# Mutating a nanobody against an HxlR-type helix-turn-helix protein

The target was a bacterial HTH hxlR-type domain-containing protein.

Target sequence: MGKRKENSTNMLNEKTLMECELLYAVCKIGGRWKLLILCKLENGKLRFSEIKRIIPQITERMLALQLRELEKDGLVKRTVYAEVPPRVDYELTDISKELIPVWRQLEDWAVKHKKSVAE

Starting nanobody, numbered sequentially rather than by an antibody scheme: AVQLQASGGGFVQPGGSLRLSCAASGFISSLEFMGWFRQAPGKEREFVSAINLGNGSTYYADSVKGRFTISRDNSKNTVYLQMNSLRAEDTATYYCAATGEGWDFDEENIKYWGQGTQVTVSS

Every structure here was predicted, and every binding outcome was inferred from those models rather than measured.

## CDR3 and the neighboring loops

In trial 1, p.Phe33Met/p.Gly102Ser made predicted binding weaker than that of the starting design, the first baseline. Phe33 in CDR1 had rested against target Pro86 and Val88, and the backbone of Gly102 in CDR3 had hydrogen-bonded to target Tyr90. The variant could not be placed reliably on the target, and either mutation might have been responsible.

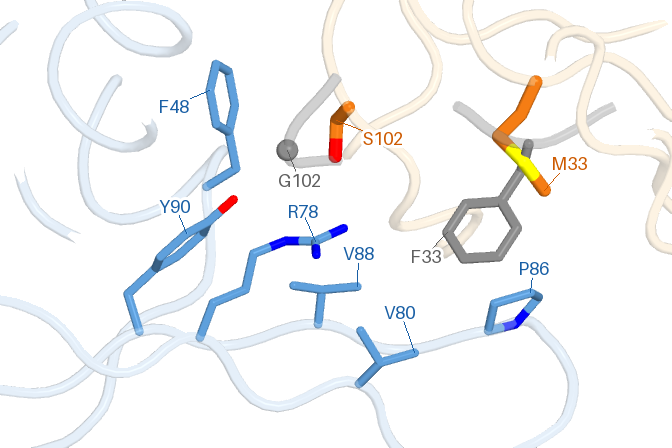
The p.Phe33Met/p.Gly102Ser sites, with old side chains in gray, new ones in orange, and target residues including Pro86, Val88 and Tyr90 in blue. In every panel, a dashed line is a polar contact in that particular model; the text follows the consensus of the predictions, so the two can differ.

Trial 2 introduced p.Glu101Ala in CDR3, and computed binding went down. Glu101 had lain against Ala64 on a target helix and formed a salt bridge with target Arg68. No dependable complex emerged, but alanine cannot pair with arginine, so the missing charge was a likely cause.

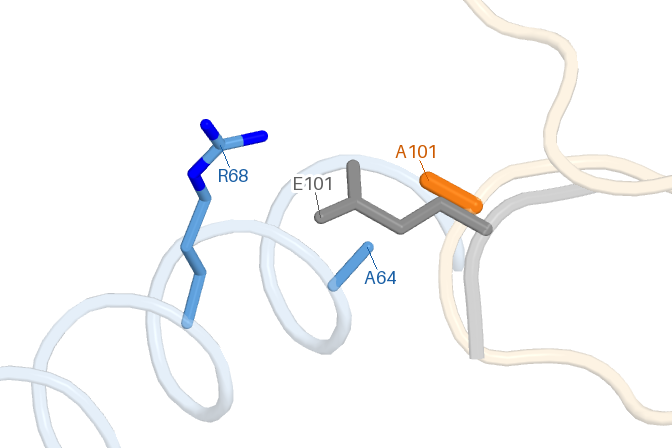
The p.Glu101Ala site beside target Ala64 and Arg68.

With p.Gly102Trp in trial 3, predicted affinity decreased sharply. Glycine had brought the loop backbone within hydrogen-bonding reach of target Tyr90. An indole probably could not fit there without displacing the loop, although the model was too uncertain to show this.

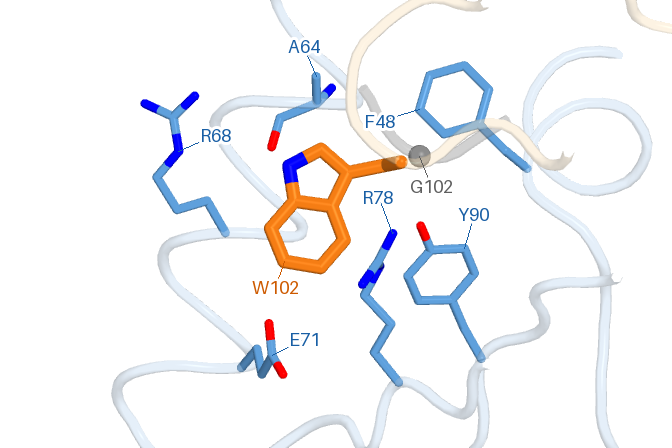
The p.Gly102Trp site among target Phe48, Arg68, Arg78 and Tyr90.

Trial 4, p.Trp103Ile/p.Phe105Leu in CDR3, left predicted affinity essentially unchanged. Trp103 had covered target Phe48, Ser49 and Glu60, whereas isoleucine reached only Phe48. Phe105 had packed against target Pro85 and Pro86, with a backbone hydrogen bond to the latter, while leucine merely grazed them. Elsewhere, binder Glu101 lost its contact with target Ala64, and binder Asp104 gained a hydrogen bond to the backbone of target Val88. Gains and losses may have cancelled, and the starting design remained the baseline.

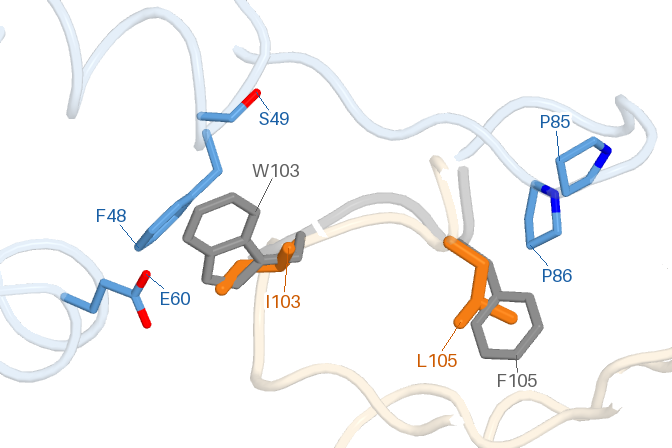
The p.Trp103Ile/p.Phe105Leu sites with target Phe48, Ser49, Glu60, Pro85 and Pro86.

The pair in trial 5, p.Phe33Ser/p.Tyr59Phe, was computed to be unfavorable. Phe33 and CDR2's Tyr59 had both leaned on target Pro86, and aromatic faces generally suit a proline ring. Serine removed a whole ring, whereas phenylalanine removed only a hydroxyl, but without single mutants or a trustworthy model their effects could not be separated.

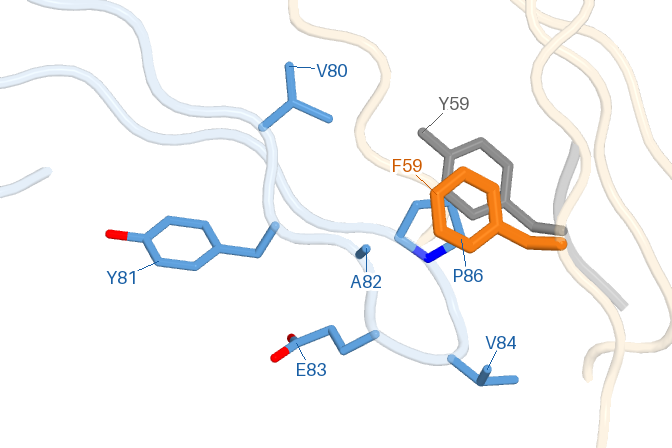
The p.Tyr59Phe site near target Val80, Tyr81, Val84 and Pro86.

Trial 6 introduced p.Trp103Ser, and predicted affinity increased. Serine kept the contact with target Phe48 while giving up Ser49 and Glu60, and binder Phe105 lost its packing against target Pro85. These losses did not explain the gain; perhaps a smaller residue let CDR3 settle more comfortably. This variant became the baseline.

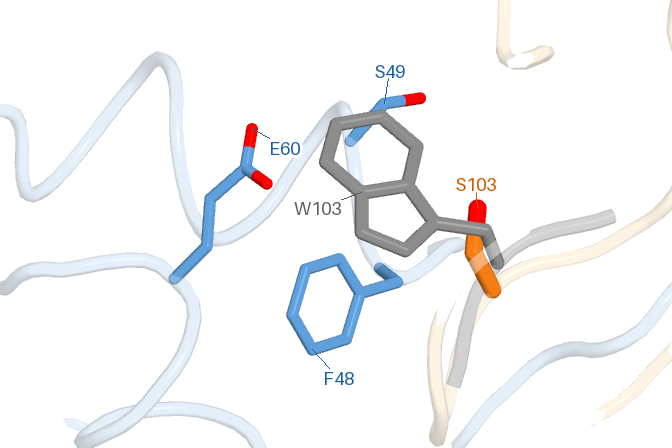
The p.Trp103Ser site facing target Phe48, Ser49 and Glu60.

## Salt bridges from CDR3 and CDR1

After p.Asp104Gln/p.Lys111His in trial 7, predicted binding was much weaker. In CDR3, Asp104 had paired with target Arg47 while packing against Arg87 and Val88, and Lys111 had paired with target Glu60. Glutamine is neutral and histidine mostly so, and losing both charge pairs plausibly explained why no convincing complex was found.

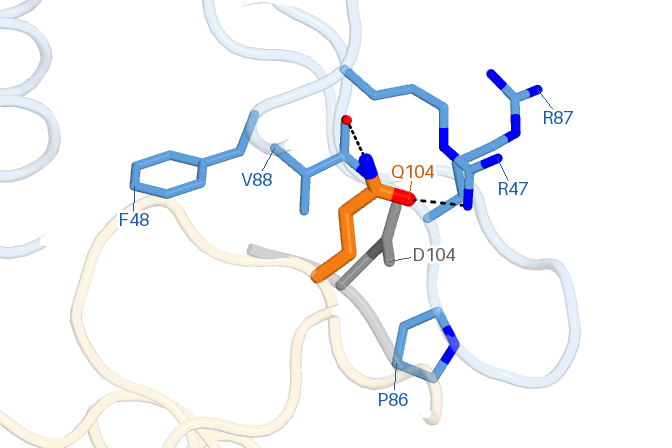
The p.Asp104Gln site with target Arg47, Arg87 and Val88.

Trial 8 combined p.Glu32Leu/p.Ser103Gly, and predicted affinity was lower. Leucine could not replace the salt bridge from CDR1's Glu32 to target Arg78, and glycine removed the side chain at the position touching target Phe48. Either loss could have mattered, and the nanobody's placement was uncertain.

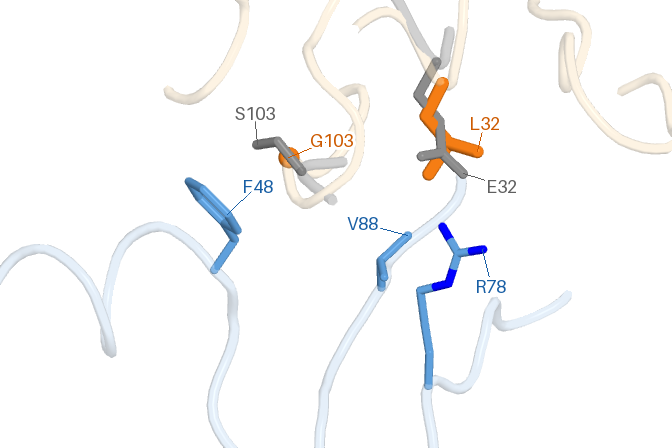
The p.Glu32Leu/p.Ser103Gly sites with target Phe48, Arg78 and Val88.

## Around target Arg47 and the proline loop

In trial 9, p.Ile28Thr/p.Asn52Leu/p.Asp106Gly made computed binding go up. Position 28 in CDR1 had no persistent target contact before or after, while Leu52 in CDR2 brushed target Val80, where asparagine had made no lasting contact. Asp106 in CDR3 had packed and formed a salt bridge with target Arg47; glycine only skimmed that arginine and the two prolines, and binder Glu108 now paired with it instead. A more flexible loop may have allowed the exchange, but no mutation was isolated. All three entered the baseline.

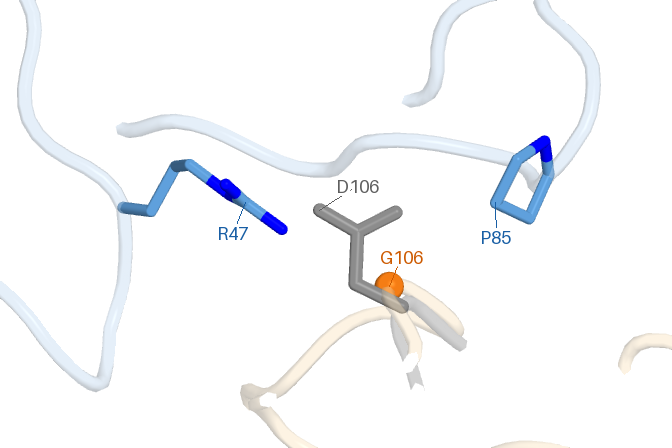
The p.Asp106Gly site beside target Arg47 and Pro85.

Trial 10, p.Gly106Leu, was computed to be unfavorable. Leucine turned glycine's glancing contacts into packing against target Arg47 and Pro85, but binder Asp104 lost its salt bridge to that arginine. The added nonpolar contact apparently did not repay the lost charge pair.

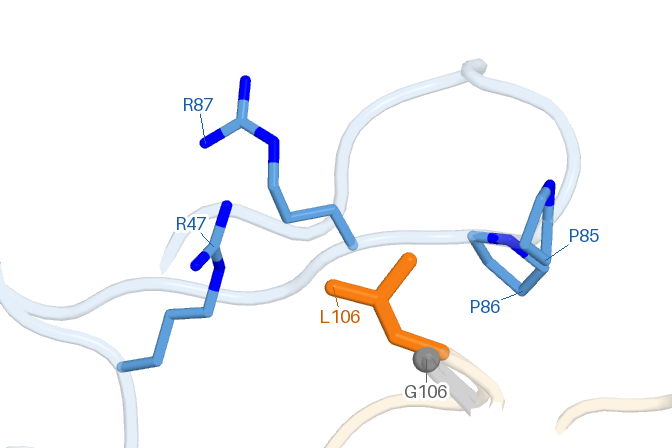
The p.Gly106Leu site among target Arg47, Pro85, Pro86 and Arg87.

With p.Ser103Tyr/p.Asp104Met in trial 11, computed binding went down steeply. Tyrosine put bulk back where serine had touched target Phe48. Methionine could reproduce neither Asp104's salt bridge to target Arg47 nor its hydrogen bond to the backbone of target Val88. Both changes may have hurt, but there was no reliable structure to inspect.

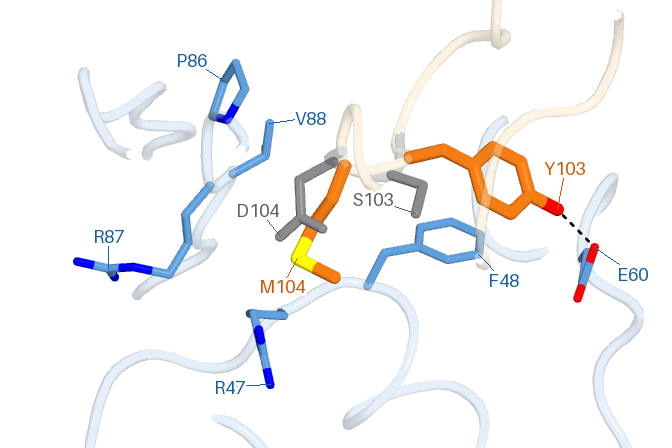
The p.Ser103Tyr/p.Asp104Met sites with target Arg47, Phe48, Arg87 and Val88.

Trial 12 brought p.Phe33Ile/p.Tyr59Asn/p.Phe105Leu, and predicted affinity was far lower. All three aromatic residues had packed against target Pro86, with Phe33 also reaching Val88 and Phe105 reaching Pro85. The variant had no well-defined binding mode, suggesting that the rings mattered collectively, since Leu105 had been tolerated in trial 4.

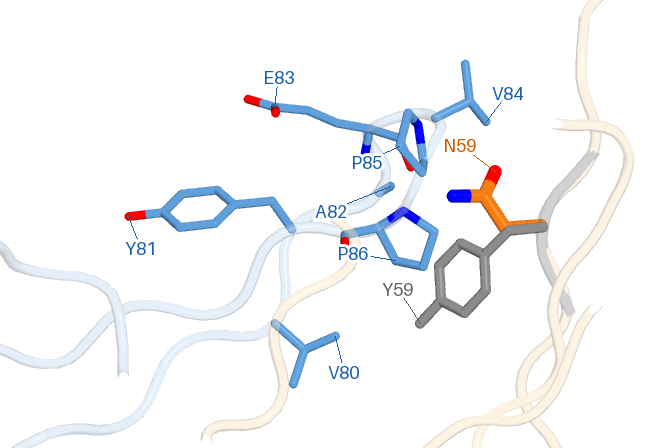
The p.Tyr59Asn site, with the variant superimposed on the earlier design's pose, near target Val84, Pro85 and Pro86.

For p.Leu52Asn/p.Asp104Ser/p.Gly106Ser in trial 13, predicted binding was far weaker. Leu52 and Gly106 had touched the target only lightly, whereas Asp104 had engaged target Arg47, Arg87 and Val88. The new contacts could not be modelled with confidence. This was the third large drop involving Asp104, which implicated its carboxylate, although other mutations accompanied it each time.

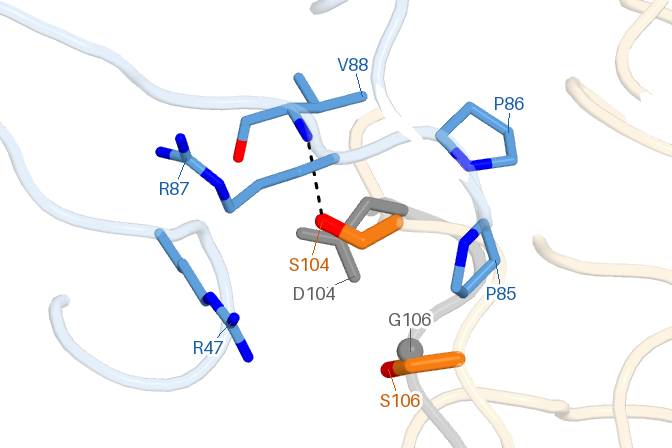
The p.Asp104Ser/p.Gly106Ser sites with target Arg47, Pro86, Arg87 and Val88.

## Late CDR3 against target Arg47 and Ser49

Trial 14 combined p.Gly106Leu/p.Asn109Asp, and predicted binding was stronger. Leu106 packed against target Arg47 and Arg87, replacing glycine's faint contacts. Asp109 kept asparagine's hydrogen bond to target Ser49 and added a salt bridge to Arg47, while binder Asp104 retained its own. Because Leu106 alone had been unfavorable on the same baseline, Asp109 made the difference in this pairing, probably through its charge. Both mutations were carried forward.

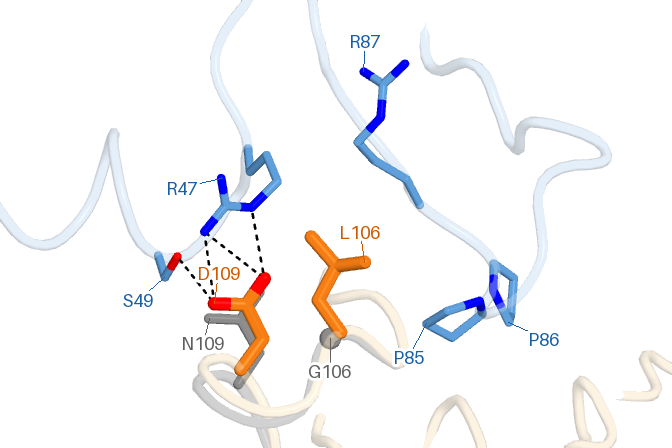
The p.Gly106Leu/p.Asn109Asp sites with target Arg47, Ser49 and Arg87.

In trial 15, p.Phe27Trp/p.Asp109Glu made predicted affinity decrease. Phe27 in CDR1 had grazed target Arg61, while tryptophan found no stable contact. Glu109 kept the bonds to target Arg47 and Ser49 and added packing on the arginine, and binder Leu52 settled against target Val80. However, binder Asp104 lost its hydrogen bond to the backbone of target Val88. The longer acid may have shifted CDR3, though the tryptophan could also have contributed.

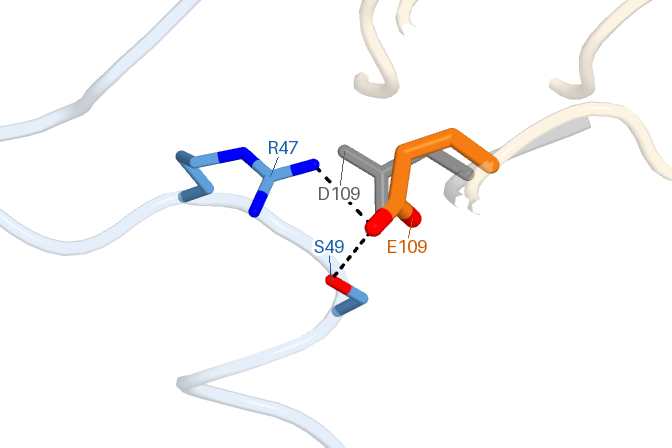
The p.Asp109Glu site beside target Arg47 and Ser49.

## The whole interface

The best design came from trial 14 and carried p.Ile28Thr/p.Asn52Leu/p.Trp103Ser/p.Asp106Leu/p.Asn109Asp. Its interface was modelled confidently, and its predicted affinity was far higher than the starting design's.

Final sequence: AVQLQASGGGFVQPGGSLRLSCAASGFTSSLEFMGWFRQAPGKEREFVSAILLGNGSTYYADSVKGRFTISRDNSKNTVYLQMNSLRAEDTATYYCAATGEGSDFLEEDIKYWGQGTQVTVSS

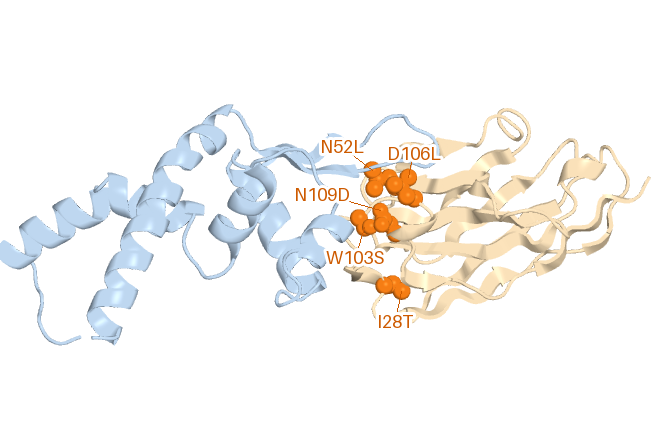
The final complex, with the target in pale blue, the nanobody in pale orange, and side chains that differ from the start as orange spheres.

The predictions favored an acidic CDR3 around target Arg47, supplied by Asp104, Glu108 and Asp109, with Asp104 also bonding to the backbone of target Val88. Further charge pairs joined binder Glu32, Glu101 and Lys111 to target Arg78, Arg68 and Glu60, respectively, though only Glu101 was tested alone. They also favored an aromatic cradle for target Pro86, built from binder Phe33, framework Phe47, Tyr59 and Phe105, alongside Ala50.

Small residues suited the middle of CDR3, with glycine at 102 and serine at 103, while leucine at 106 was favorable only together with Asp109. The models argued against bulk at 102, neutralizing Glu101 or Asp104, stripping several rings from the proline cradle, and adding packing at the expense of Asp104's polar contacts.